The target was 2-oxoacid:ferredoxin oxidoreductase subunit gamma.

Target sequence: MSDLNVLFAGFGGQGILFSGKVMAYAALMEGKELSWLPSYGPEMRGGTASCSVCISDKAIGSPLVVNPDVLVVMNLPSLEKFENDVVPGGLILIDSSIVHKKVARTDVRVVYVDASRIAEENGLKGAANMVMLGRLFKETGFCSAENLDLGLQKSIPARKANLLESNRKAIALGTES

Starting minibinder sequence: MKKKILYEDGYWKAIIYKYPETSMPTPAIYMKNSNSKRKEKFENKTDVEVFEYLIDLFEKAIK

Modelled complex:
């Protein structure tokens, strides 16, 4: 795999930045080159948060992801904003529990994941982002399963270790979805 | 867009972007050249450890 450019986008509070951090640490555990560009602090009007993560076997020239290979969206405003930026032949992952609009583009693959419902039905409140990350892992294989788990472990503060098991389950459910 | 370099060596780069349309600085942390040398103080650190340090540096810079 040469390059993988992923853009995560959604509302603040949906864990968009955490998803990007887990992927970033997992990529580094895998020995990949990384670019990581979160949107910190107050979100743009409308509550949109985003995180660009690029993974490569070779040097990355720019941290800015203009045309991602994969868009992972968890709300309608983010889909509308970024849908047309995805490269032809790329992938759009959508939380269909939240976003009911169908993508009209025929030059990309679209995967609808019922992630918020899956998380809620399994008692994993607030982990829909990890269900989405699990599906991204299934679709792209951006690291080994071991390194994905190590990246998750690194991303969670030690004092919140109880969140580790719920996030592991959410990722597994996304991988199986 | 305004840039401030927080850290740079032959391998890593950490910068802050400030766009006119946002109220918060945006970090970018990336490996710019896999064949270049890191600073000597990081020669015994993993990429994970350096990345964590760079995140902390950014967070201190924006308070």
């Amino acid at each position: 795999m040469s390059d993988l450019n992923v853009l995560f986008a959604g509302f603040g509070g949906q864990g968009i930045l955490f998803s990007g951090k887990v992927m970033a640490y997992a990529a580094l555990m895998e020995g990949k080159e990384l670019s990581w560009l979160p949107s910190y602090g107050p979100e743009m009007r409308g509550g949109t948060a985003s995180c660009s993560v690029c993974i490569s076997d070779k040097a990355i020239g720019s941290p800015l992801v203009v045309n991602p290979d994969v868009l992972v969206v968890m709300n309608l405003p983010s889909l509308e904003k970024f849908e047309n930026d995805v490269v032809p032949g790329g992938l759009i992952l959508i939380d269909s529990s939240i976003v009911h609009k169908k993508v009209a583009r025929t030059d990309v693959r679209v995967v609808y994941v019922d992630a918020s419902r899956i998380a809620e039905e399994n008692g994993l409140k607030g982990a829909a982002n990890m269900v989405m990350l699990g599906r991204l892992f299934k679709e792209t294989g951006f690291c080994s399963a071991e390194n994905l788990d190590l990246g998750l472990q690194k991303s969670i503060p030690a004092r919140k270790a109880n969140l580790l098991e719920s996030n592991r389950k959410a990722i597994a459910l996304g991988t199986e979805s | 867009m305004k840039k401030k370099i927080l850290y740079e060596d032959g391998y890593w780069k950490a910068i802050i972007y400030k766009y006119p349309e946002t109220s918060m600085p945006t970090p970018a942390i990336y490996m710019k050249n896999s064949n270049s040398k890191r600073k000597e103080k990081f020669e015994n650190k993993t990429d994970v450890e350096v990345f964590e340090y760079l995140i902390d540096l950014f967070e201190k810079a924006i308070k």

None of these binders was made or tested; the structures and binding effects are all predictions.

## Mutant 1: E52D

E52D had no real effect on predicted binding. In the binder's helix, Glu52 formed a salt bridge with target Lys154. The shorter aspartate kept it and also hydrogen-bonded to target Tyr25, but without a clear benefit, so the starting design remained the parent sequence.

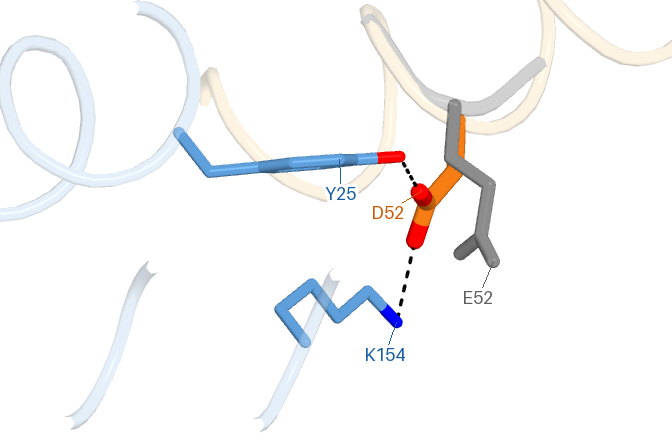
E52D beside target Tyr25 and Lys154, with the old side chain gray, the new one orange and target residues blue. These views use one predicted model apiece and draw its polar contacts as dashes; some don't hold up in repeat predictions, and the text doesn't count them.

## Mutant 2: S34N

With S34N, binding was expected to stay level with the parent sequence. This binder loop serine only grazed target Glu33 and Ala59, and asparagine made no lasting contact. There was probably little to lose, and serine stayed.

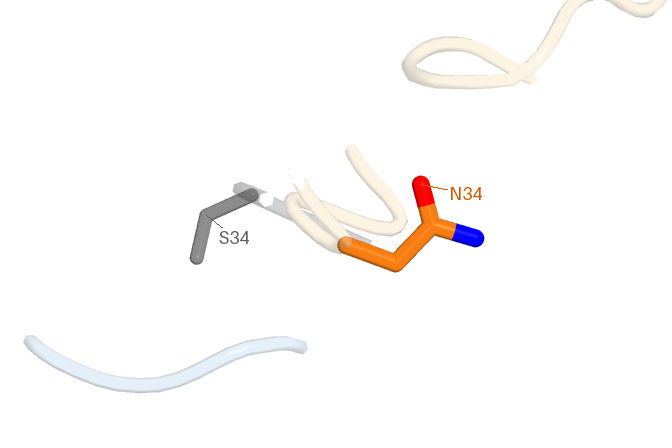
S34N, with the old binder overlaid on the new pose and no target residue near enough to draw.

## Mutant 3: Y17T

The Y17T mutant's estimated affinity was close to the parent's. Tyr17, on the binder's second strand, rested against target Leu37 and Pro63, while the smaller threonine reached neither. Those contacts seemed dispensable, though the change was not kept.

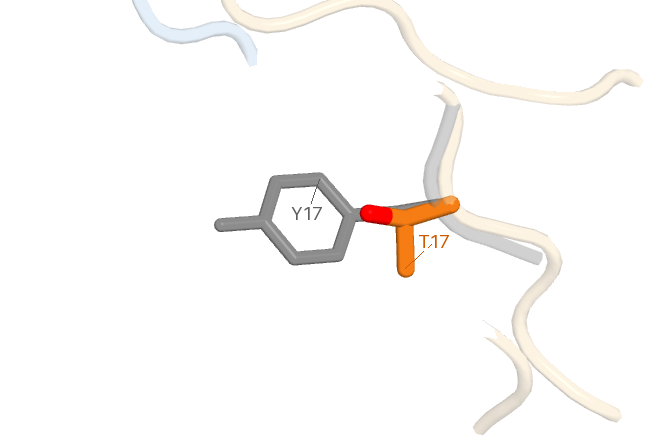
Y17T, with the old binder overlaid on the new pose and no target residue in drawing range.

## Mutant 4: V48E

Judged against the parent sequence, V48E left modelled binding about the same. Val48, in the binder's helix, touched target Tyr25, Leu28, Met29 and Lys154. Glutamate retained all but the lysine, perhaps because its methylene groups could stand in for valine against the hydrophobic patch. Valine stayed.

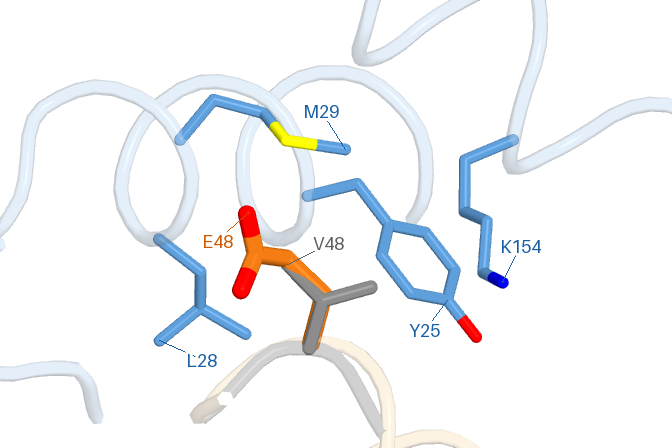
V48E with target Tyr25, Leu28, Met29 and Lys154.

## Mutant 5: P25I

In the predictions, P25I appeared to boost binding. Pro25, on the binder's third strand, only brushed target Tyr40. Isoleucine lay against that tyrosine and formed a backbone hydrogen bond with it.

Proline lacks a backbone NH and restricts the chain's shape, so replacing it plausibly let the strand pair further along the target. Binder Ser23 and Ala28 also gained contact with target Pro42 and Leu37, respectively, while binder Tyr17 lost its contacts. P25I joined the parent sequence.

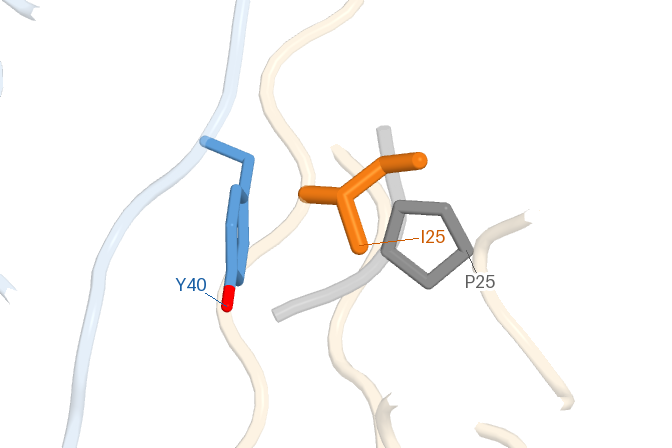
P25I with target Tyr40.

## Mutant 6: K32R

K32R was predicted to be neutral. Lysine and arginine, both long and positively charged, made the same faint contact from this binder loop with target Ala59 and Ile60. The parent kept its lysine.

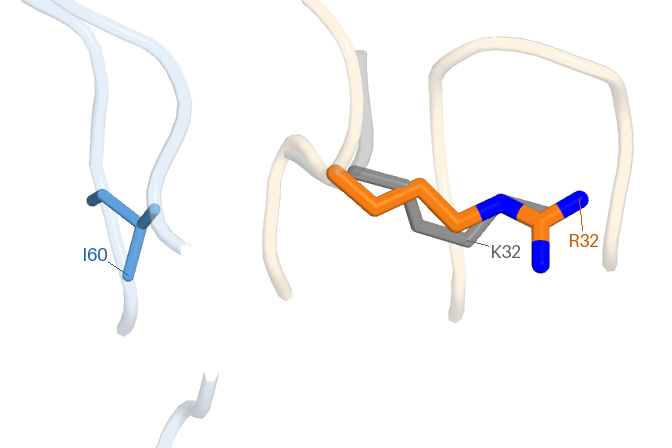
K32R with target Ile60.

## Mutant 7: T26I

Once T26I was introduced, binding was expected to match that of the parent sequence. Threonine and isoleucine are both beta-branched and suit a strand, and either one leaned on target Leu37 from the binder's third strand. The change was not carried forward.

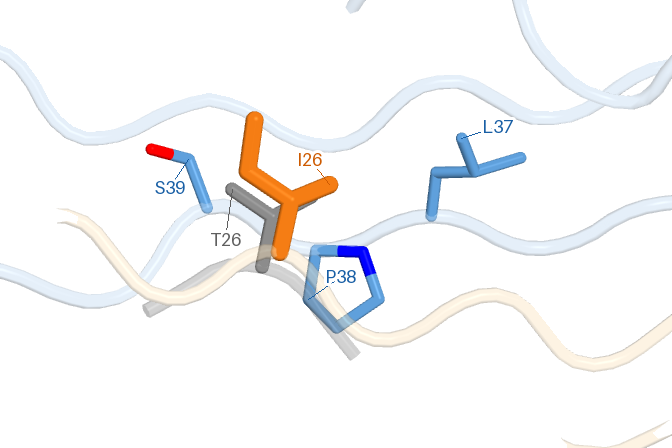
T26I with target Leu37, Pro38 and Ser39.

## Mutant 8: P27G

The P27G mutant's affinity was estimated to be far higher than the parent's. Pro27, also on the binder's third strand, had sat against target Pro38 and Tyr40. Glycine traded that packing for a backbone hydrogen bond with Pro38.

Next door, binder Thr26 shifted from target Leu37 to Ser39, and in the helix, binder Phe58 gained contact with target Trp36. As at position 25, removing a proline probably freed the backbone to pair with the target. Whether glycine itself was needed remained open, since no other replacement was tried. P27G entered the parent sequence.

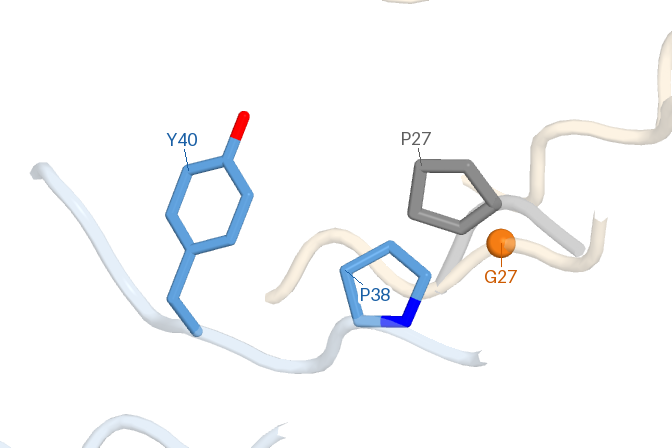
P27G with target Pro38 and Tyr40.

## Mutant 9: S36G

Compared with the parent sequence, S36G improved predicted binding. Neither residue at this binder loop position made steady contact with the target, so the effect was presumably indirect, perhaps because glycine allows backbone angles that serine disfavors.

Binder Ser34 took over from binder Tyr11 in hydrogen-bonding to target Glu33, and binder Tyr30 reached target Ser62. S36G was kept alongside P25I and P27G.

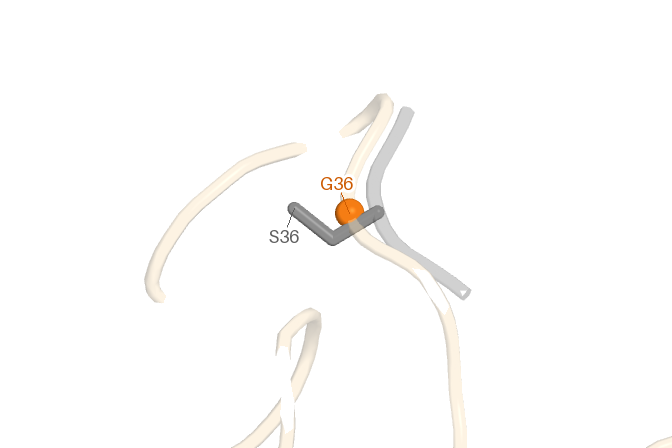
S36G, with no target residue close enough to show.

## Mutant 10: V50I

V50I appeared neutral in the calculations. This position in the binder's helix had no steady target contact with either side chain, so the extra carbon probably had nothing to engage. The parent was unchanged.

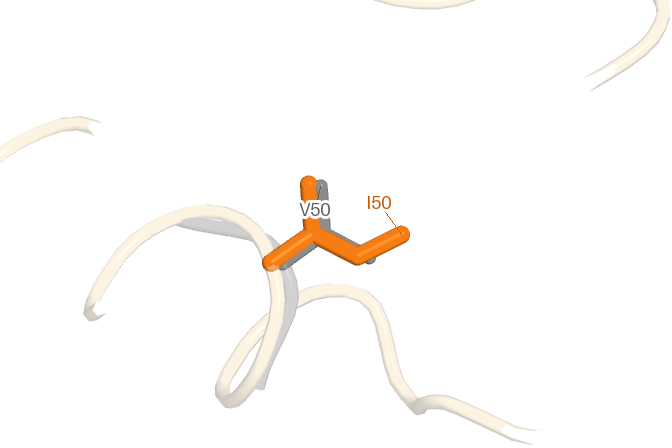
V50I, with no target residue near enough to draw.

## Mutant 11: K32H

K32H was strongly unfavorable for predicted binding and was dropped. In this parent, the binder's loop lysine skimmed target Gly61, whereas histidine skimmed target Glu33. Elsewhere, binder Trp12, Tyr30 and Met31 lost their packing against target Leu28, Ser35 and Glu33, respectively.

The faint contacts at position 32 did not explain so large a loss. Since arginine had been tolerated earlier, the loop may need a long, positive side chain, which the shorter, mostly uncharged histidine does not supply.

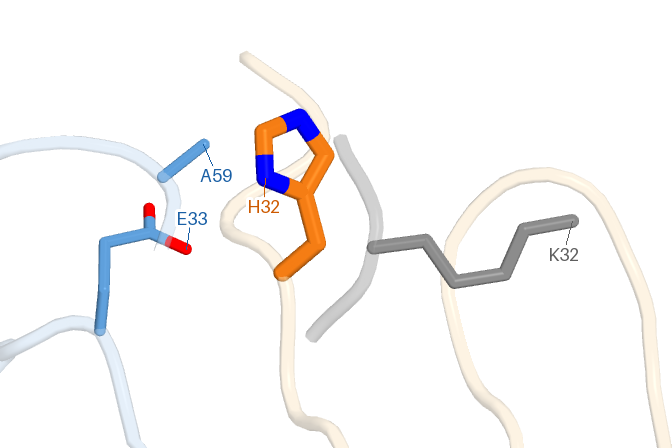
K32H with target Glu33 and Ala59, the old binder overlaid on the new pose.

## Mutant 12: Y11K

With Y11K, binding was expected to hold level with the parent sequence. By now the binder's loop residue Tyr11 only grazed target Glu33, so lysine's lack of steady contact apparently cost little. Tyrosine stayed.

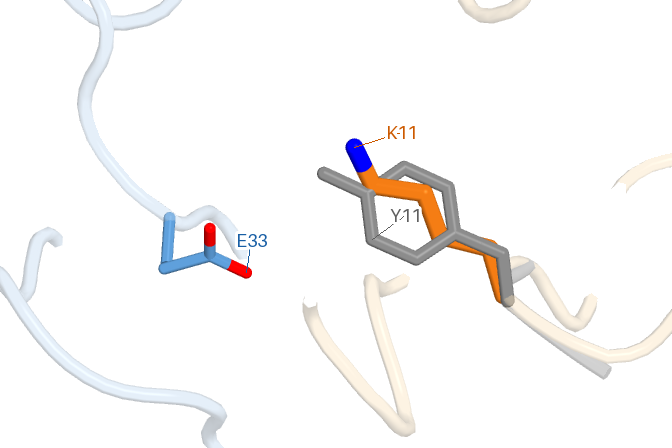
Y11K with target Glu33.

## Mutant 13: I55V

The I55V mutant's computed affinity was similar to the parent's. From the binder's helix, Ile55 touched target Lys21 and Trp36. Valine, one carbon smaller, held only the tryptophan, which suggested that packing against the lysine mattered little. The parent retained isoleucine.

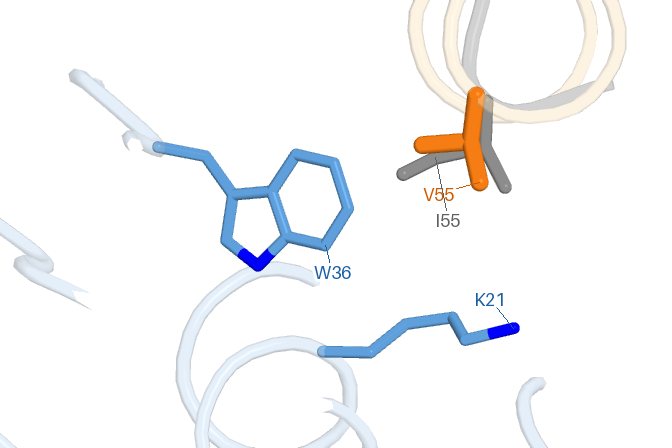
I55V with target Lys21 and Trp36.

## Mutant 14: M31Q

Against the parent sequence, M31Q brought no appreciable difference in predicted binding. Met31, on the binder's third strand, lay against target Glu33 and paired with the backbone of target Leu34.

Glutamine preserved this arrangement, adding a backbone bond with target Ile60 and a side-chain bond to the Leu34 backbone. Lost packing elsewhere, including that of binder Phe51 against target Leu34, may have offset the additions. Methionine stayed.

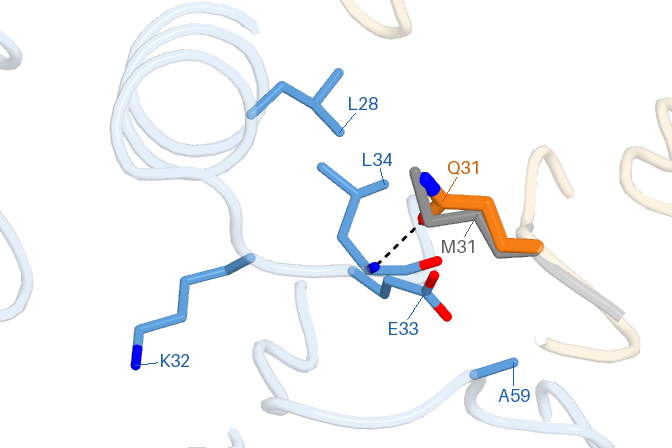
M31Q with target Leu28, Lys32, Glu33, Leu34 and Ala59.

## Mutant 15: I29Y

In the models, I29Y appeared to compromise binding severely. Like isoleucine, tyrosine on the binder's third strand touched target Trp36 and paired with its backbone, though binder Trp12 lost contact with target Leu28.

These contacts did not account for the size of the drop; the larger, more polar ring may simply have fitted poorly. The change was discarded.

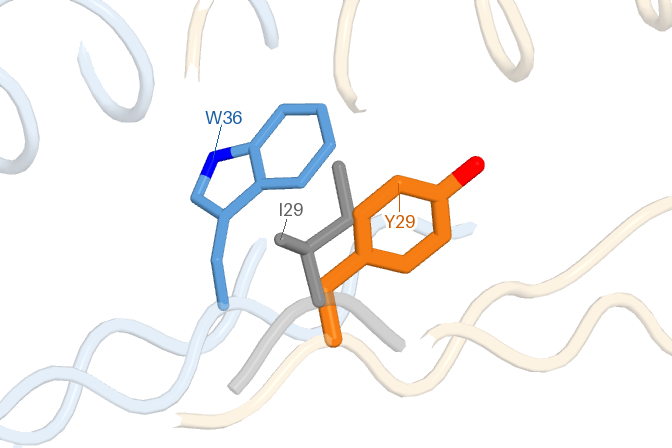
I29Y with target Trp36.

## Mutant 16: F51V

F51V was predicted to be highly unfavorable. Phe51 had extended from the binder's helix into a hydrophobic patch formed by target Ala24, Tyr25, Leu28, Leu34 and Trp36. With valine, the binder could not be placed reliably on the target. The small side chain probably could not fill the space left by the ring, and phenylalanine stayed.

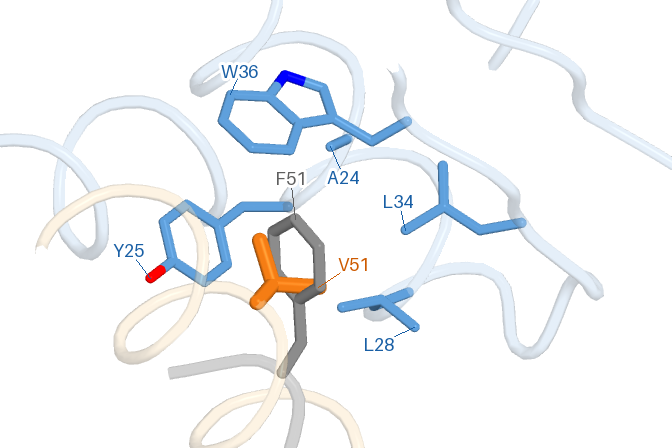
F51V with target Ala24, Tyr25, Leu28, Leu34 and Trp36.

## Mutant 17: T22D

With T22D, binding was expected to fall far below that of the parent sequence. Thr22, in a binder loop, lightly touched target Pro42, and aspartate had no stable contact. Binder Trp12, Tyr30 and Ser34 also lost contact with target Leu28, Ser62 and Glu33, respectively.

The local difference seemed too small to explain the result, although the new charge may have unsettled the loop or the pose. Threonine was retained.

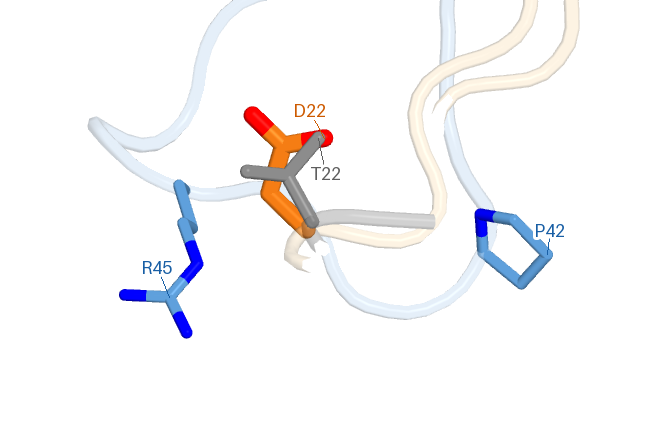
T22D with target Pro42 and Arg45.

## Mutant 18: I25P

The I25P mutant's affinity was estimated to be lower than the parent's. Returning proline to the binder's third strand removed this position's backbone bond and packing with target Tyr40, leaving it against target Leu37.

Binder Thr26 gained hydrogen bonds to the backbones of target Pro38 and Tyr40, but these apparently did not compensate. The result agreed with P25I, and isoleucine stayed.

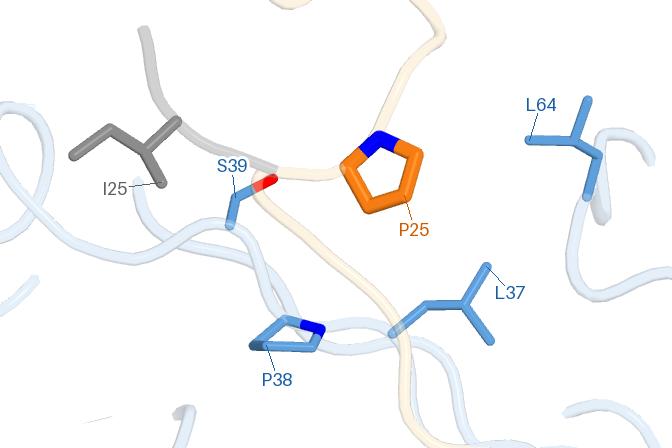
I25P with target Leu37, Pro38, Ser39 and Leu64, the old binder overlaid on the new pose.

## What the target wants

The best design combined P25I, P27G and S36G. Its predicted binding was far better than the starting design's, and its interface was modelled with confidence.

Final sequence: MKKKILYEDGYWKAIIYKYPETSMITGAIYMKNSNGKRKEKFENKTDVEVFEYLIDLFEKAIK

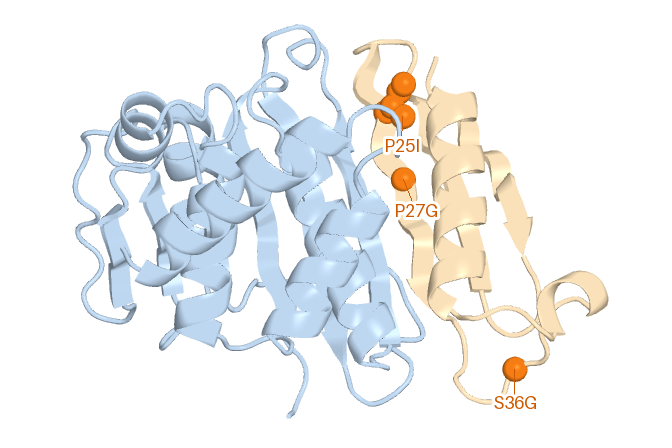
The final complex, with the target pale blue, the binder pale orange and the side chains that differ from the start as orange spheres.

The predictions favored a binder strand free to pair with the target's backbone. Binder Ile25, Gly27, Ile29 and Met31 hydrogen-bonded to target Tyr40, Pro38, Trp36 and Leu34, respectively. Isoleucine at binder position 25 and glycine at 27 both outperformed proline, and isoleucine suited 29 far better than tyrosine, while 31 also accepted glutamine.

They also favored a large hydrophobic anchor on the binder's helix, with Phe51 set among target Ala24, Tyr25, Leu28, Leu34 and Trp36. The surrounding binder positions were more forgiving: valine or glutamate at 48, either acidic residue at 52 opposite target Lys154, and isoleucine or valine at 55.

In the binder's loops, the models preferred glycine at 36, threonine at 22 and a long, positive side chain at 32, despite little or no direct target contact. They argued against proline at 25 or 27, tyrosine at 29, a small residue such as valine at 51, histidine at 32 and aspartate at 22.